# Editing a nanobody against aldoketomutase

The target is aldoketomutase from Terrisporobacter: MKFQWTTIQVTNLDNSLKFYKDLLGMKISRVIEGGNHQIVMLGEDDDAKIELIPISTASKENLGNGVSIGIAFKQLDDLVEKIKSKNIPVVGPITPMPDIRFFFVNDPDGYTIQLLDE

The starting nanobody, numbered sequentially along its chain: QVQLVESGGGVVQAGGSLRLSCAASGSLSNINITAWYRQAPGNVRRLVAAIFPLWDSINYEDSVRGRFTISRDNAENTVSLQMNSLKPEDTAIYYCNVNTNPFVLKLDQGSWGQGTQVTVSS

Every complex here is modeled, and every binding outcome is a prediction rather than a measurement.

## K106R + L107E

In CDR3, Lys106 hydrogen-bonds to the target's Leu63 and Asn65, while Leu107 lies against target Pro89, Val91 and Asn106. Would K106R + L107E make the binder better?

Probably not; it looks worse, with no reliable placement. Glutamate may suit the largely nonpolar patch poorly.

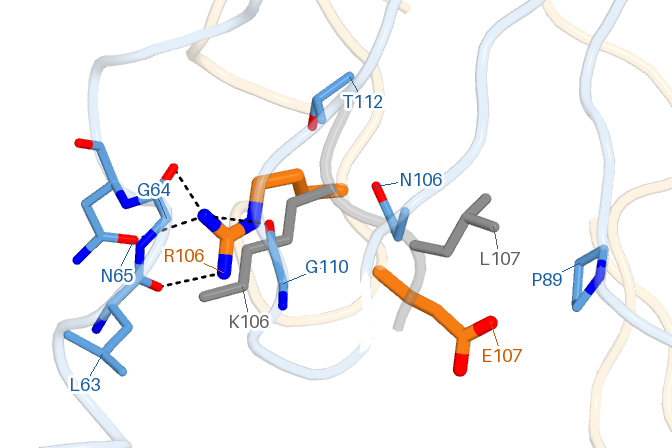
K106R + L107E near target Asn65 and Pro89, with old side chains gray, new ones orange and target residues blue. Each close-up shows one of several predicted models, with close polar atoms joined by dashes; a bond that most other predictions lack is treated as absent in the text.

## V104P + L105G + L107P

Beside Leu107, Val104 covers target Gly66 through Ser68, and Leu105 meets target Val91 and Phe104. What does V104P + L105G + L107P do to affinity?

It is predicted to reduce it, and the pose is uncertain. Losing both leucines plausibly costs hydrophobic contact and disturbs backbone hydrogen bonding.

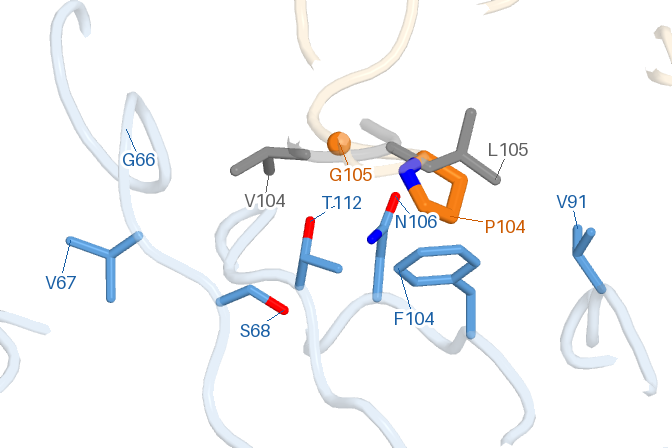
V104P and L105G overlaid on the parent's pose, near target Val67, Val91 and Phe104.

## F52Q + L105W + K106H

Phe52, in CDR2, rests on the target's Val91, Ile94 and Phe104, sharing that surface with Leu105; Lys106 reaches target Asn65. Does F52Q + L105W + K106H damage the interface?

Yes, binding likely suffers, and no dependable complex emerges. Polar glutamine, bulky tryptophan or shorter histidine could each be responsible.

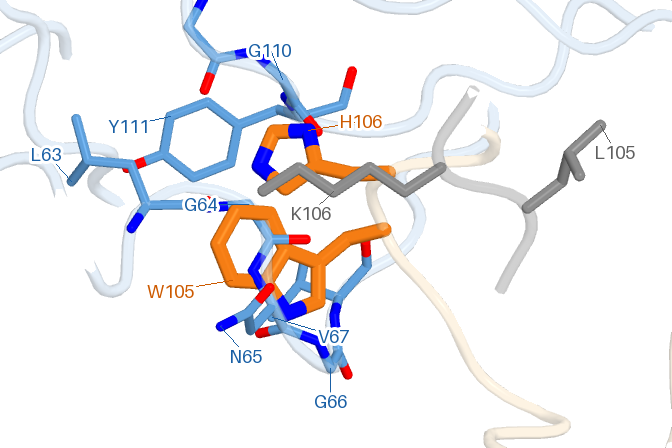
L105W and K106H overlaid on the parent's pose, near target Leu63, Asn65 and Gly110.

## V104H + L105P + L107W + Q109Y

Val104, Leu105 and Leu107 span the target from Gly66 to Pro89, while Gln109 makes no lasting contact. Would V104H + L105P + L107W + Q109Y help?

Probably not; it looks worse and cannot be placed confidently. Proline lacks a backbone NH, which may matter where Leu105's backbone bonds to target Asn106 and Thr112.

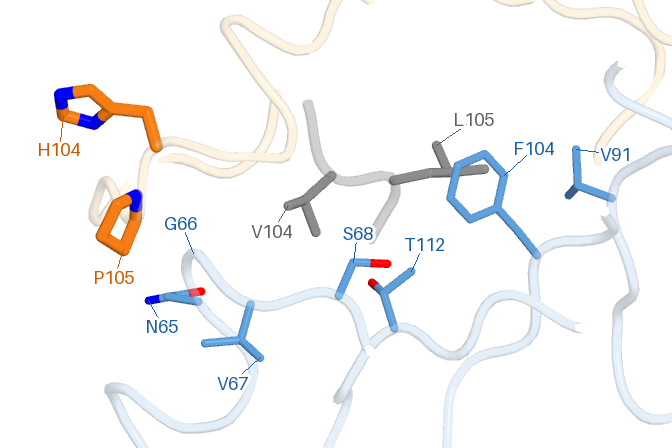
L105P and V104H overlaid on the parent's pose, near target Val67, Phe104 and Thr112.

## S57G + V104L + L105P + L107I

CDR2's Ser57 grazes target Ile94 through Pro96, and the same CDR3 trio supplies nonpolar contact. How does S57G + V104L + L105P + L107I affect affinity?

Predicted affinity falls, with the pose unresolved. The CDR3 replacements remain nonpolar, so shape and backbone geometry may matter too.

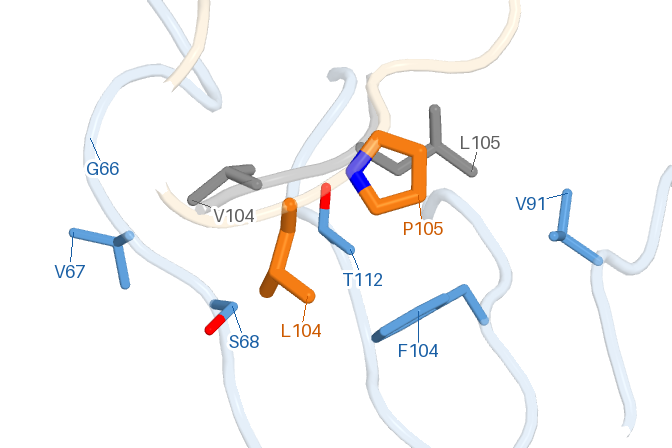
V104L and L105P near target Val67, Val91 and Phe104.

## W55Y + K106R

Trp55, in CDR2, nestles against the target's Ile94, Pro96, Phe102 and Phe104; Lys106 bonds to the target loop around Asn65. Does W55Y + K106R harm binding?

Yes, it likely does. Both edits are conservative, and without a trustworthy pose the contacts offer no explanation. The starting design remains the parent.

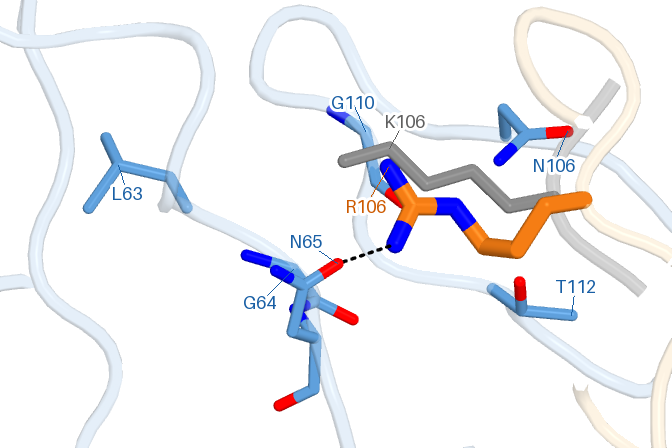
K106R near target Leu63, Asn65 and Gly110.

## S57D + N59Q + N101I + V104L

CDR2's Asn59 bonds to the backbone of target Gly92. Ser57 skims target Ile94, Asn101 brushes target Gly66, and Val104 covers that same glycine. Would S57D + N59Q + N101I + V104L improve matters?

Probably not; it looks worse, and the placement is doubtful. Longer side chains at 59 and 104 might misalign existing contacts.

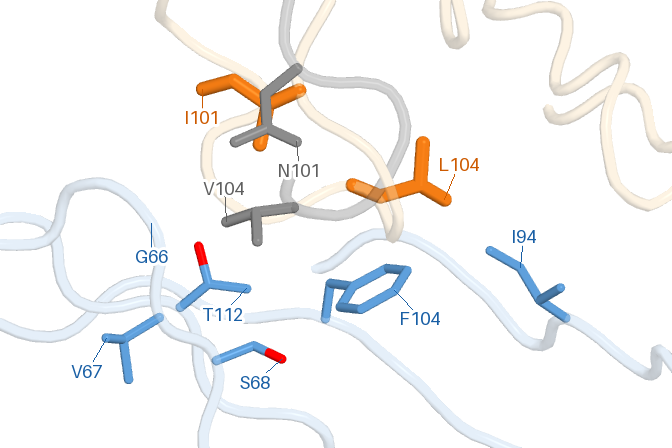
V104L and N101I near target Gly66, Val67 and Ser68.

## W55Y + V104P + K106R

Trp55 sits by target Pro96, Val104 by target Val67 and Lys106 by target Asn65. What does W55Y + V104P + K106R do to affinity?

It is predicted to raise it, making this the parent. Tyr55 keeps tryptophan's contacts, and Arg106 adds hydrogen bonds to the backbone of target Gly64 and Gly110. Pro104 meets target Val91 and Phe104, while the binder's Phe103 takes over Gly66 through Ser68. Leu105 and Leu107 give up some backbone bonding.

Only V104P separates this round from W55Y + K106R, so proline makes the difference in this background, perhaps by reshaping CDR3. It did not suffice alongside L105G + L107P.

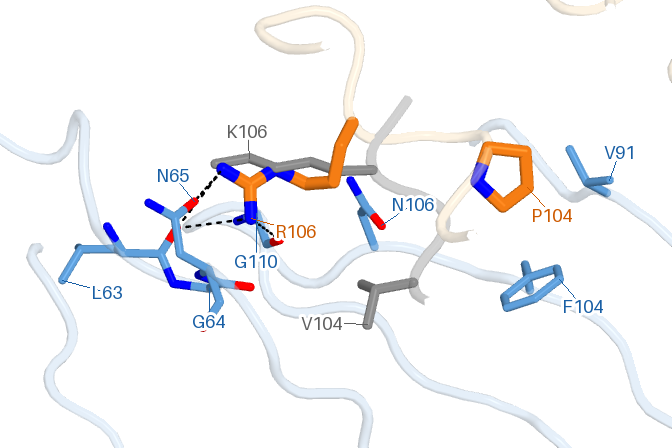
K106R and V104P near target Gly64, Asn65, Val91 and Phe104.

## P104W + R106T

Pro104 now touches target Val91 and Phe104, and Arg106 bonds to the target's Asn65 loop. Does P104W + R106T damage the interface?

Yes, binding likely suffers badly, and no reliable pose remains. Tryptophan may undo the loop's shape, while threonine probably lacks arginine's reach.

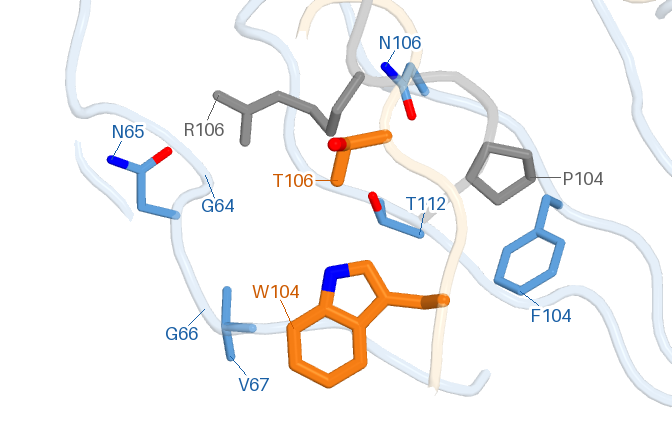
P104W and R106T overlaid on the parent's pose, near target Asn65 and Phe104.

## D56N + S57D + N59F + T100E

Asp56 and Thr100 have no steady partners. Ser57 grazes target Ile94, and Asn59 bonds to the backbone of target Gly92 and Pro93. Would D56N + S57D + N59F + T100E make a better binder?

Probably, yes, and all four carry forward. Asp57 leans on target Ile94 and bonds to Thr95's backbone. Phe59 trades hydrogen bonds for contact with target Val91 and Gly92, where glycine's lack of a side chain may accommodate a ring. Asn56 and Glu100 stay uninvolved, and Leu105 leaves target Phe104. No edit can be credited alone; S57D also appeared in a losing round.

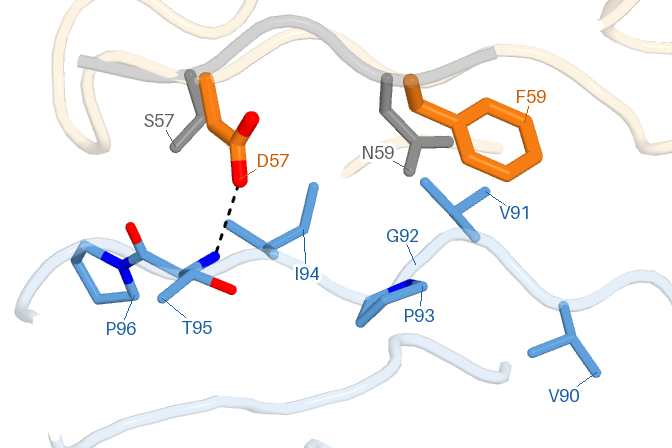
N59F and S57D near target Val91, Gly92, Ile94 and Thr95.

## T34L + N101S

Neither Thr34 in CDR1 nor Asn101 in CDR3 steadily touches the target in this parent. What does T34L + N101S do to affinity?

Modeled affinity rises, giving a new parent. Neither replacement makes steady contact, and Leu105 loses its backbone bond to target Asn106. The contacts do not explain the gain; an effect on loop support is possible.

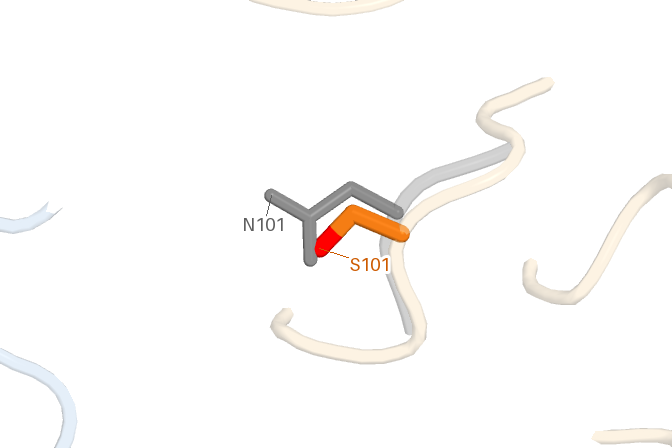
N101S, with no target residue close enough to draw.

## Y55W + D57W + F59T + R106Q

Tyr55, Asp57 and Phe59 line the target from Val91 to Pro96, while Arg106 bonds to target Gly64, Asn65 and Gly110. Does Y55W + D57W + F59T + R106Q hurt?

Yes, predicted binding drops sharply. Trp55 loses steady contact as Trp57 occupies target Ile94, Pro96 and Phe102. Since Trp55 fitted originally, the rings may be competing. Thr59 shifts to target Pro93 and Ile94, and Gln106 retains only the Gly64 bond.

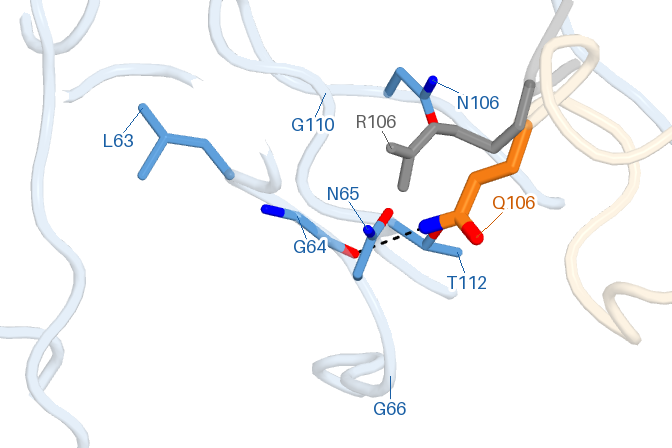
R106Q near target Gly64, Asn65 and Gly110.

## Y55N + D57N + F59L

Tyr55 and Phe59 cover nonpolar target surface, with Asp57 bonding to target Thr95 between them. Would Y55N + D57N + F59L improve the binder?

Probably not; it looks far worse, with no convincing placement. Removing both aromatic rings plausibly sacrifices too much hydrophobic contact.

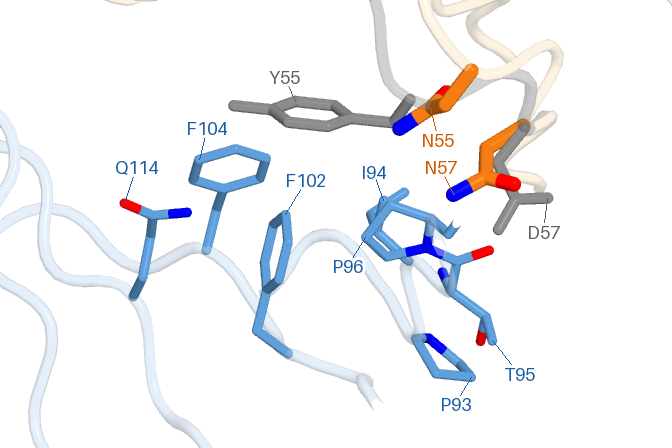
Y55N and D57N overlaid on the parent's pose, near target Ile94, Pro96 and Phe102.

## F59I + P102D + F103I + P104V

Phe59 and Pro104 touch target Val91, Pro102 brushes target Phe104, and Phe103 covers target Gly66 through Ser68. How does F59I + P102D + F103I + P104V affect affinity?

It is expected to fall steeply, and the pose is uncertain. Losing both prolines may loosen CDR3, while isoleucines offer less flat surface than phenylalanines.

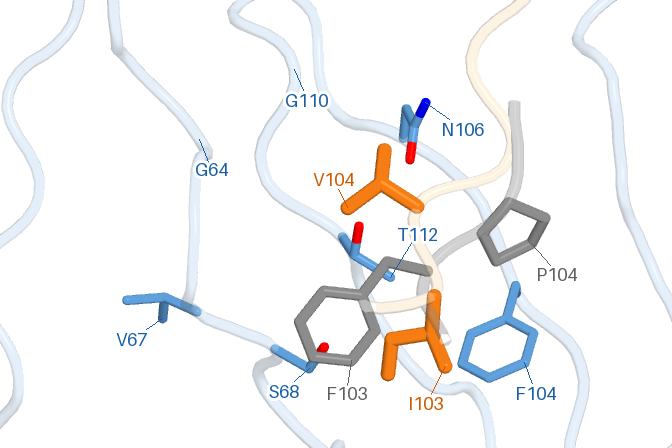
F103I and P104V near target Val67, Ser68 and Phe104.

## Y55P + F59L + P102A + F103Q

The rings of Tyr55, Phe59 and Phe103 meet target Phe102, Val91 and Val67 respectively; Pro102 skims target Phe104. Does Y55P + F59L + P102A + F103Q weaken the interface?

Yes, predicted binding suffers greatly. Pro55 reaches only target Thr95 and Pro96, Leu59 leaves target Val91, and Ala102 remains marginal. Gln103 hydrogen-bonds to target Val67 and Thr112, apparently too little compensation for the lost rings. The salt bridge from framework Asp62 to target Lys84 also disappears.

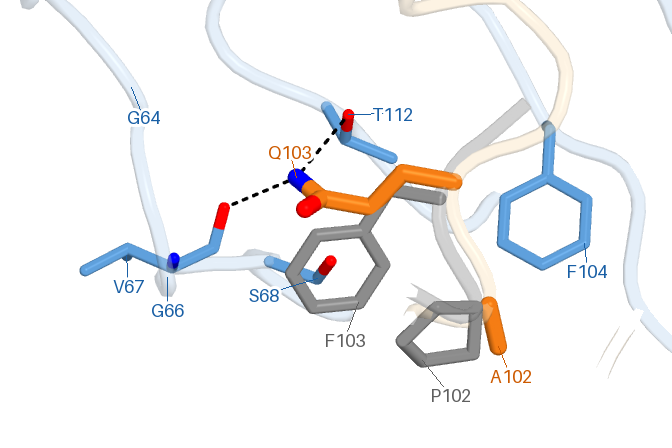
F103Q and P102A near target Val67, Ser68 and Thr112.

## F52M + F59Y

Phe52 rests on target Val91 and Ile94, and Phe59 on target Val91 and Gly92. Would F52M + F59Y make the binder better?

Probably not; it looks worse. Tyr59 keeps its contacts and adds a bond to target Val90's backbone, but Met52 loses target Val91 and Tyr55 loses target Pro96. Poorer packing may outweigh the new bond.

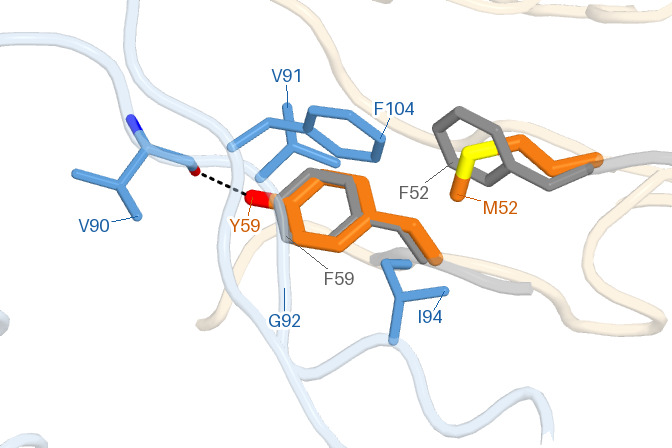
F59Y and F52M near target Val90, Val91 and Ile94.

## What this target wants

The best design is the parent produced by T34L + N101S. It has a confidently modeled interface and is predicted to bind far better than the start.

Its sequence is: QVQLVESGGGVVQAGGSLRLSCAASGSLSNINILAWYRQAPGNVRRLVAAIFPLYNDIFYEDSVRGRFTISRDNAENTVSLQMNSLKPEDTAIYYCNVNESPFPLRLDQGSWGQGTQVTVSS

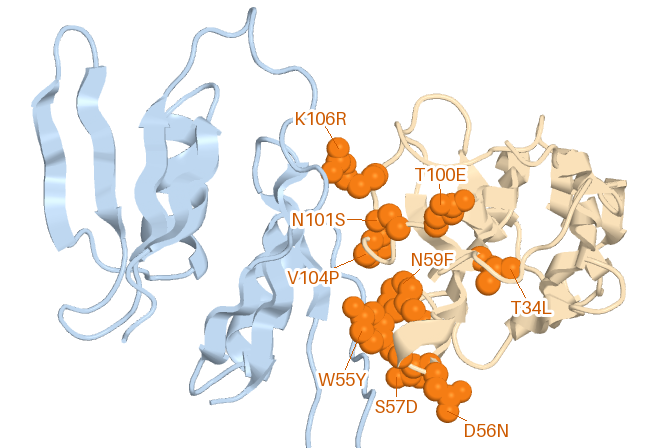
The final complex, with the target pale blue, the binder pale orange and side chains changed from the start as orange spheres.

The predictions favor nonpolar cover centered on target Val91 and Ile94: aromatic Phe52, Tyr55 and Phe59, joined by Leu47, Pro104 and Leu105. In CDR3, they favor proline at 104, with Phe103 lying across target Gly66 through Ser68.

Around that core, they favor polar side chains with suitable reach: Asp57 for target Thr95's backbone, Asp62 for target Lys84, and long Arg106 for target Gly64, Asn65 and Gly110, with Gln109 also bonding to Asn65.

They disfavor stripping out the aromatic rings, crowding 55 and 57 with tryptophans, replacing Leu105 or Leu107, and shortening residue 106. Because every round combines edits, these preferences are firmer for combinations than for individual residues.